Designing a minibinder against tRNA(adenine(34)) deaminase

This site on tRNA(adenine(34)) deaminase mixes charged side chains, nonpolar patches and the exposed backbone of a strand. A binder has to cover the nonpolar surface while compensating any polar groups that it cuts off from water.

Target sequence: MGDAQNAKQRFLREAIELARDNVRAGGRPFGAVVVRGNAVIARAVNESHLSQDVTDHAELLALRAATREHGPAALRSATVYASGHPCPMCLAAMRLAGVGAVAYAYSNEDGAPFDLSTSELYADLRRPFAEQSMPIRHMPQDEASSPTLYEEWRQAHDSRI

Starting binder, 85 residues: MSRRNRRKKERAMRELRELLRKMMLNDVRLRIALARVLYLQGKEPDSEESFQEAREAMREAVERFSDSPYAEEIEAIYAIFSSNQ

Computed backbone of the complex, before any changes:
């Protein structure tokens, strides 16, 4: 196994070790590290047991920590190492942040016997909005005046001016 | 557990939650160590055994994180805990 592959395995092991520590602290078994080059620039665990916030997933908190400490540009050259399969929220967040790559250790199949799988959520999200299990309604509003909302935003933020 | 000790415990837990709220997210190992204190105390809140487990976990955090920028706050919280022994 090459030196680059050995480094990836070390980062995954650190994410798993964080997850084990979190279980012993009353949390869910999820840890993540954000790596730029060969350096870990952020670490996090699931903190929903502390915050009561269902969005406090390890990956999401790690992205926030990395952004706060190093700025958003650091994420575009980073790799996220997650102990478990990223949920759809965390995957979308990594995509929006421009994260270069993600690796994870435990699959949704590994988590399924423990009620930790997000496979059914992924399947539901692939459906058209009208077919998803949560009702989603498009309710367009009439705009009687100019500029419309997005026109006004563009006028305020046109960088060529 | 005595009424006085219950009040001291409750104060220590409140201080611990406040510290976690203001602590940097990237201080993950310290955050986990403090979350463990809360967890051990919360399992059986009136149990002397749970109180002793939580106090020991807090002592370990004091030793492990003595170089942390939060070391003095951690020590102050432990002092509230340890005065019961």
């Amino acid at each position: 196994m090459g030196d680059a592959q050995n480094a990836k395995q070390r980062f995954l092991r650190e994410a798993i070790e964080l997850a084990r520590d979190n279980v012993r602290a009353g949390g869910r078994p999820f840890g993540a590290v954000v790596v730029r080059g060969n350096a870990v620039i952020a670490r996090a665990v699931n903190e929903s047991h502390l915050s009561q916030d269902v969005t406090d997933h390890a990956e999401l908190l790690a992205l926030r920590a990395a952004t706060r400490e190093h700025g958003p540009a650091a994420l575009r050259s980073a790799t996220v190492y997650a102990s478990g399969h990223p949920c759809p929220m965390c995957l979308a967040a990594m995509r929006l942040a421009g994260v270069g790559a993600v690796a994870y250790a435990y699959s949704n199949e590994d988590g399924a016997p423990f009620d930790l799988s997000t496979s059914e959520l992924y399947a539901d999200l692939r459906r058209p909005f009208a077919e998803q299990s949560m009702p989603i309604r498009h309710m367009p509003q009439d705009e009687a005046s100019s500029p419309t909302l997005y026109e006004e935003w563009r006028q305020a933020h046109d960088s060529r001016i | 557990m005595s009424r006085r000790n219950r009040r001291k415990k409750e104060r220590a837990m409140r201080e611990l939650r406040e510290l976690l709220r203001k602590m940097m997210l990237n201080d993950v190992r310290l955050r986990i160590a403090l979350a463990r204190v809360l967890y051990l105390q919360g399992k059986e809140p009136d149990s002397e055994e749970s109180f002793q487990e939580a106090r020991e976990a807090m002592r370990e955090a004091v030793e492990r994180f003595s170089d942390s920028p939060y070391a003095e706050e951690i020590e102050a919280i432990y002092a509230i805990f340890s005065s019961n022994q």

All structures here, and all judgments of whether a mutation helps, harms or preserves binding, are computed rather than measured. Each candidate is made by mutating the current lead, the best binder so far, and is compared with it.

1. In the binder's second helix, R31 forms a salt bridge with target E47, and L38 grazes target L50. What is the expected effect of R to Q at position 31 together with L to F at position 38? Binding is expected to diminish greatly, so the starting design remains the current lead. No reliable bound arrangement emerges. Neutral Q cannot keep the salt bridge, which is a plausible cause, although the bulkier F may contribute.

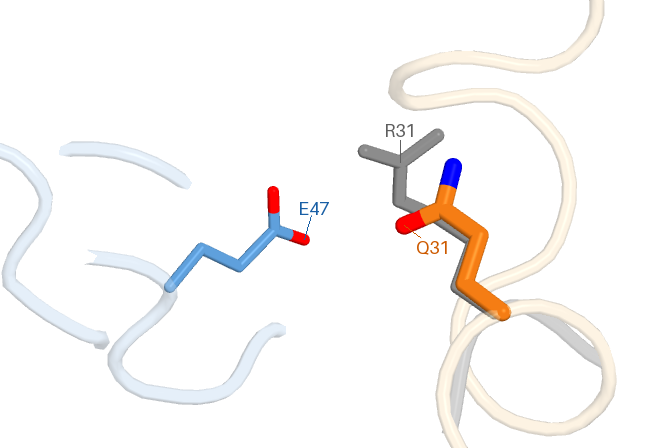
R to Q at binder position 31 beside target E47, with the old side chain gray, the new one orange and target residues blue, as in all the close-ups. Dashes in these pictures mark polar contacts in a single prediction; the discussion ignores those that don't recur across predictions.

2. Binder I32, also in the second helix, rests against target D21 and V45. Is I to V at position 32 likely to strengthen binding? No, it is predicted to weaken it. V32 touches the same two residues, but with one carbon fewer it probably fills the space between them less well.

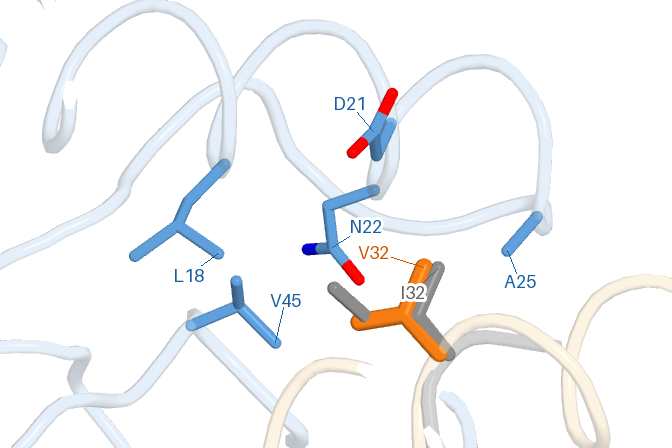
I to V at binder position 32, among target L18, D21, N22, A25 and V45.

3. Further along that helix, R36 lies against target A25. If a candidate with R to P at position 36 were built, would it beat the current lead? Probably not; it is predicted to fall far short. Its placement on the target is uncertain. P lacks the backbone NH needed for helical hydrogen bonding and may distort the helix that supplies most of the interface.

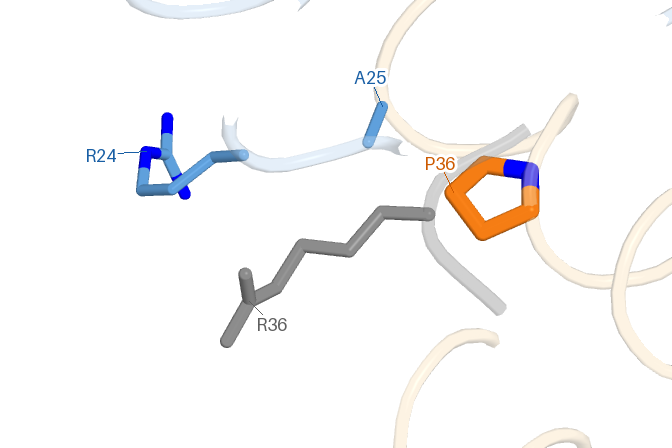
R to P at binder position 36, near target R24 and A25.

4. Binder L16, in the first helix, has no lasting contact with the target, while L38 only brushes target L50. What should we expect from L to I at both positions 16 and 38? The pair is expected to enhance binding, and this candidate becomes the current lead, carrying both mutations forward. I16 still makes no steady contact and I38 still just reaches target L50. The contacts do not explain the gain, and neither mutation can be credited alone.

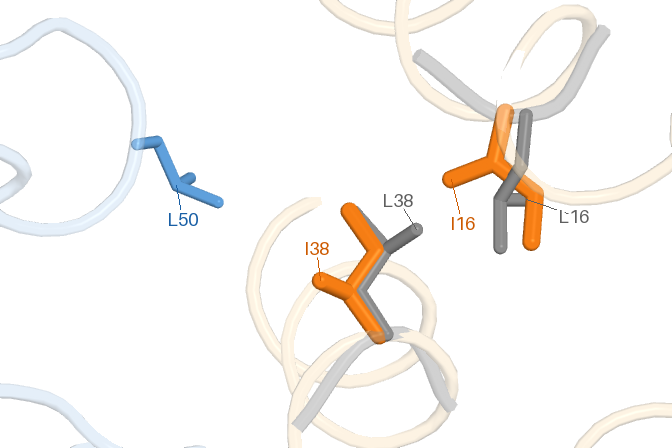
L to I at binder positions 16 and 38, with target L50.

5. L25, in the loop between the binder's first two helices, sits against target L61, and binder R31 pairs with target E47. Are L to E at position 25 and R to H at position 31 likely to strengthen binding? No, predicted binding is far weaker, and no dependable complex is obtained. E would bring a charge to a nonpolar contact, while the shorter, mostly neutral H is a poor salt bridge partner. Either could be responsible.

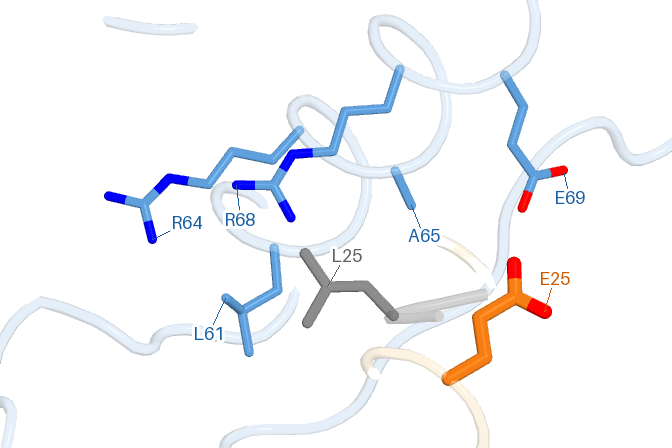
L to E at binder position 25, with the candidate overlaid on the earlier design's pose, near target L61, R64, A65, R68 and E69.

6. Suppose the only mutation were R to E at position 31, replacing the partner of target E47. Would this candidate outdo the current lead? Probably not; it is expected to bind far less well. No convincing binding mode is found. Reversing the charge presumably turns attraction into repulsion, and the poor showing of all the candidates with Q, H or E here suggests that the salt bridge matters.

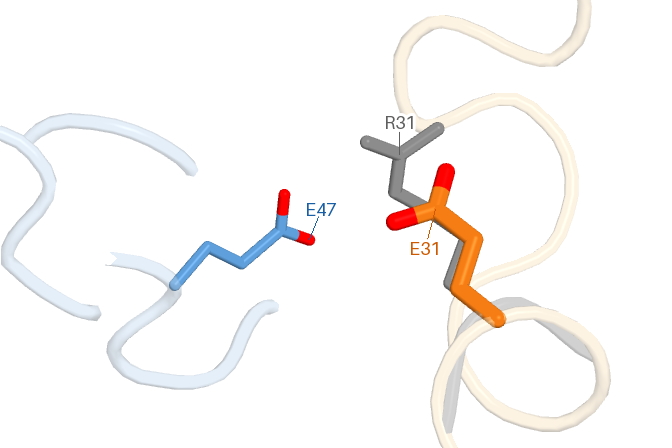
R to E at binder position 31, beside target E47.

7. N26, in the binder's loop, hydrogen bonds to the backbone of target I41 and R43. It also hydrogen bonds to target E69 and nestles against A42, A65 and E69. How is N to W at position 26 expected to affect binding? The prediction is a steep decline, with no trustworthy position for the binder. The large ring system probably neither fits here nor replaces a small amide that can both donate and accept hydrogen bonds.

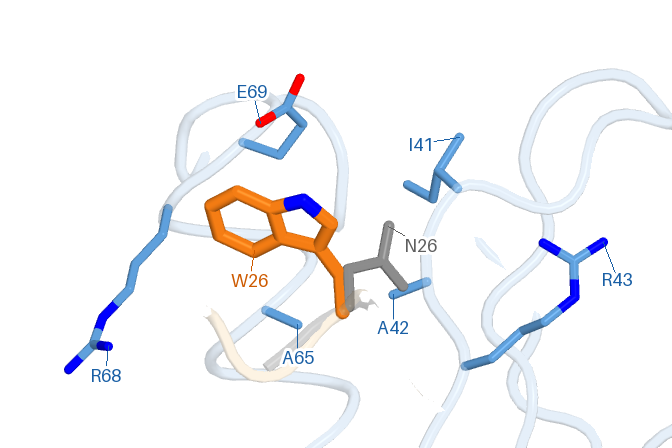
N to W at binder position 26, among target I41, A42, R43, A65, R68 and E69.

8. In the second helix, R29 forms a salt bridge with target E14 but lies near the like charge of target R43, while binder I32 meets target D21 and V45. Are R to M at position 29 and I to L at position 32 likely to tighten binding? No, they are predicted to weaken it greatly. M29 only skims target L18 and D21, L32 touches target D21, N22 and V45, and binder V28 loses contact with target V45. The missing salt bridge, the altered packing or both may outweigh any relief from repulsion.

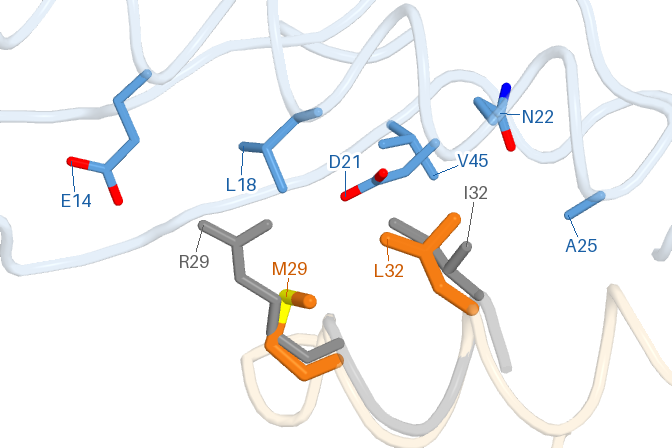
R to M at binder position 29 and I to L at position 32, with target E14, L18, D21, N22, A25 and V45.

9. Binder N26 hydrogen bonds to the target's strand and E69, and binder I32 leans on target D21 and V45. Would a candidate with N to E at position 26 and I to V at position 32 surpass the current lead? Probably not; it is computed to trail far behind. V32 keeps the same partners, but E26 loses the hydrogen bonds and places a negative charge near target E69. Binder M24 also loses its contact with that residue. These changes in the loop probably add to the cost already seen for V32.

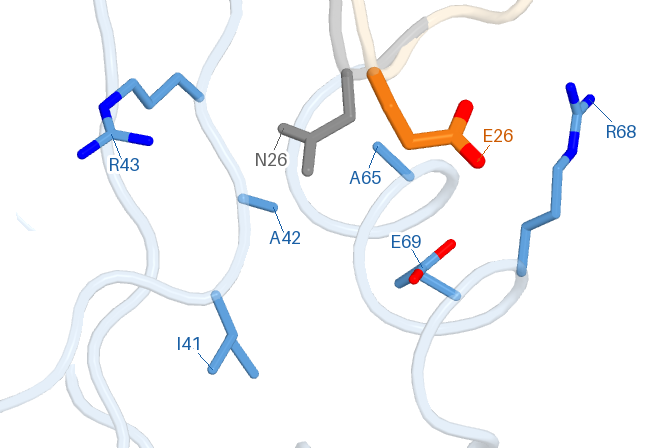
N to E at binder position 26, among target I41, A42, R43, A65, R68 and E69.

10. What is the expected effect of I to Y at position 32, where I sits against target D21 and V45? Binding is expected to drop sharply. The binder cannot be placed with confidence, possibly because the rigid aromatic ring needs more room than this spot offers.

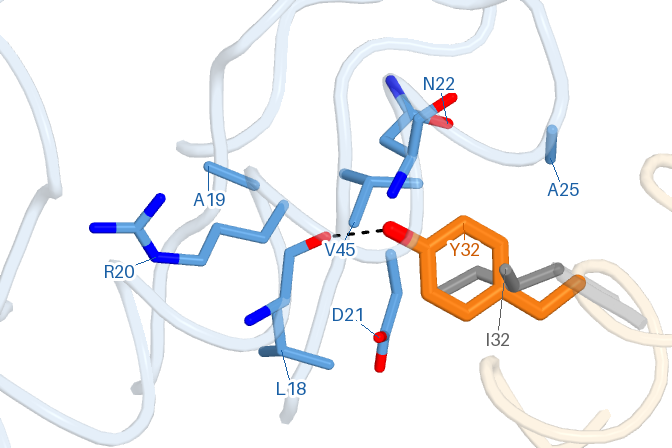
I to Y at binder position 32, with nearby target residues including L18, D21, N22, A25 and V45.

11. Is N to H at position 26, where N hydrogen bonds to target I41, R43 and E69, likely to improve binding? No, the prediction is weaker binding. H26 makes only glancing contact with target R43, A65 and E69. Although H can form hydrogen bonds, its ring apparently cannot reproduce the amide's geometry, a limitation that W and E probably share.

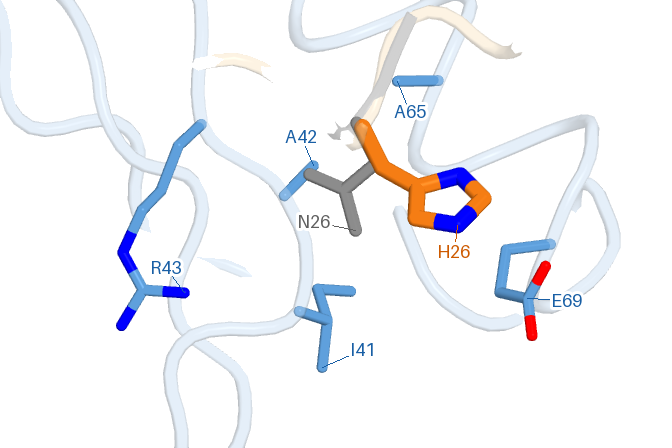
N to H at binder position 26, among target I41, A42, R43, A65 and E69.

12. V28, early in the binder's second helix, lies across target strand residues R43, A44 and V45. With V to Q at position 28, would the candidate beat the current lead? Probably not; its predicted binding is much poorer. No well-defined complex results. A longer, polar side chain is probably hard to accommodate where compact V fits closely against the strand.

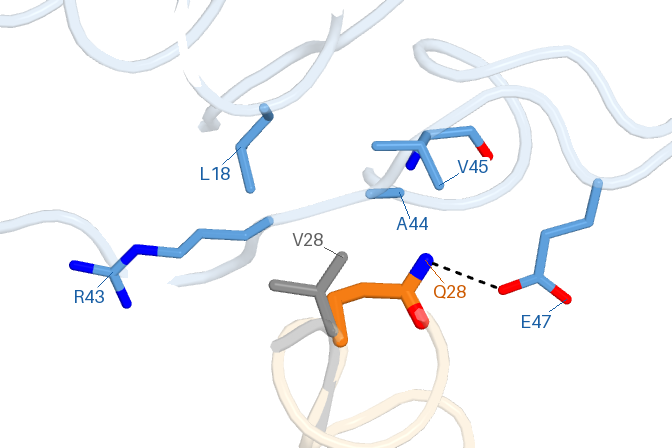
V to Q at binder position 28, with target L18, R43, A44, V45 and E47.

13. What should follow from I to M at position 32, the binder's contact with target D21 and V45? Binding is expected to diminish greatly. M32 keeps both partners and adds target N22, while binder Y39 loses contact with target R24. Taken with the V, L and Y candidates, this suggests that the particular size and branching of I matter more than nonpolar character alone.

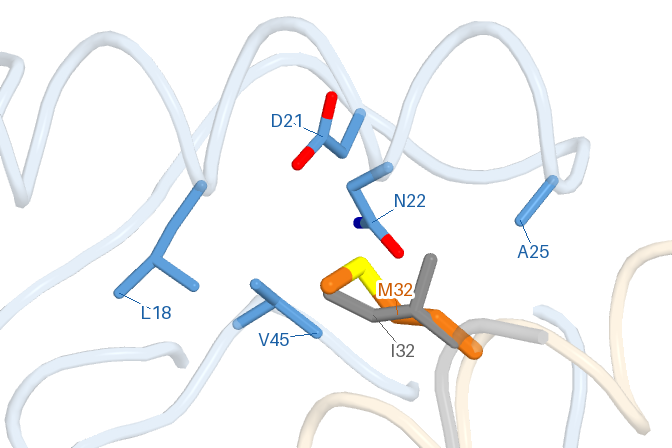
I to M at binder position 32, among target L18, D21, N22, A25 and V45.

14. Binder I32 contacts target D21 and V45, and binder R36 covers target A25. Are I to V at position 32 and R to H at position 36 likely to strengthen binding? No, modelled binding is much weaker. Both new residues retain those partners, but binder N26 loses target A65 and binder Y39 loses target R24. V32 was unfavorable on its own, and H36 may compound this by shifting how the helix sits, though its effect is not isolated.

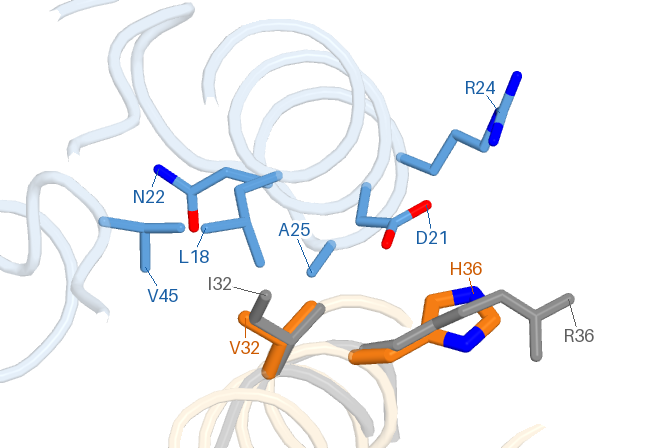
I to V at binder position 32 and R to H at position 36, with target L18, D21, N22, R24, A25 and V45.

15. Binder L25 rests on target L61, and binder R36 on target A25. Would L to F at position 25 with R to E at position 36 give a better binder than the current lead? Probably not; a large loss is predicted. F25 reaches target L61, R64 and A65, E36 still touches target A25, and binder M24 trades target E69 for R68. Binder N26 loses its hydrogen bond to the backbone of target I41 and its contact with A42. The larger F may displace the loop, but E36 could share responsibility.

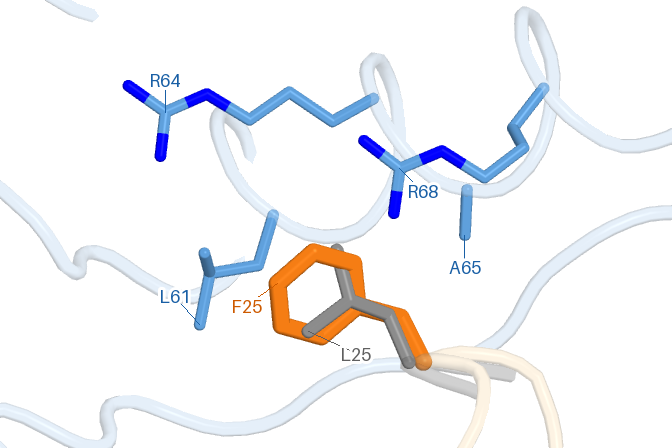
L to F at binder position 25, near target L61, R64, A65 and R68.

16. M24, in the binder's loop, lies against target E69. What is the expected effect of M to P at position 24? It is expected to enhance binding greatly, and this candidate becomes the current lead. P24 hardly touches target E69, so added contact at this position does not explain the gain. P restricts the backbone and may hold the loop in a shape suited to binding.

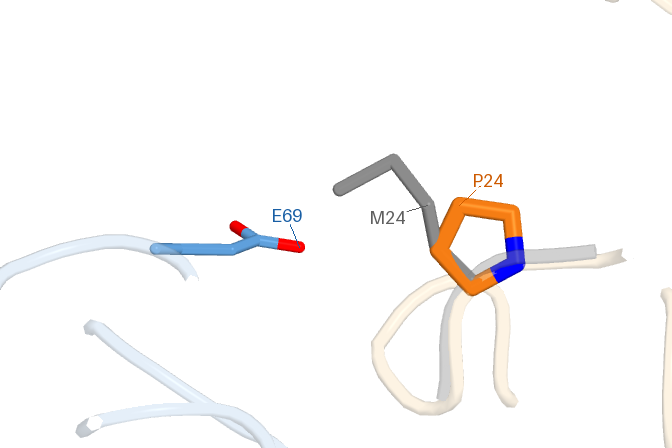
M to P at binder position 24, beside target E69.

The best design overall carries L to I at position 16, M to P at position 24 and L to I at position 38. Its interface is modelled with confidence, and it is predicted to bind far better than the starting design.

Final binder: MSRRNRRKKERAMREIRELLRKMPLNDVRLRIALARVIYLQGKEPDSEESFQEAREAMREAVERFSDSPYAEEIEAIYAIFSSNQ

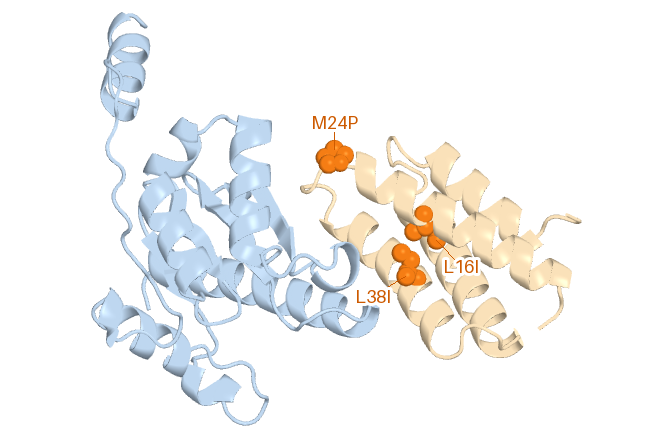
The whole final complex, with the target pale blue, the binder pale orange and the side chains that differ from the start as orange spheres.

For this target, the predictions favor an interface carried by a loop and the helix that follows it. In the binder's loop, they favor P at position 24, nonpolar L at 25 against target L61, and the small amide of N at 26 to hydrogen bond with the target's strand backbone and E69. In the helix, they favor compact V at 28 against the strand, branched I at 32 against target D21 and V45, and positively charged R at 31 opposite target E47. They also support keeping R at 29 opposite target E14 and R at 36 over target A25, although positions 25 and 29 were changed only alongside other mutations, as was 36 apart from P.

Binder L20 and A35 on target L50, and binder Y39 on target R24, A25 and G26, complete the modelled interface but were not varied. I at positions 16 and 38 is favored as a pair, for reasons the contacts leave open. The predictions argue against negative charge facing target E47 or E69, rings at position 26, a longer polar side chain at 28, a different size or shape at 32, and P within the helix at 36.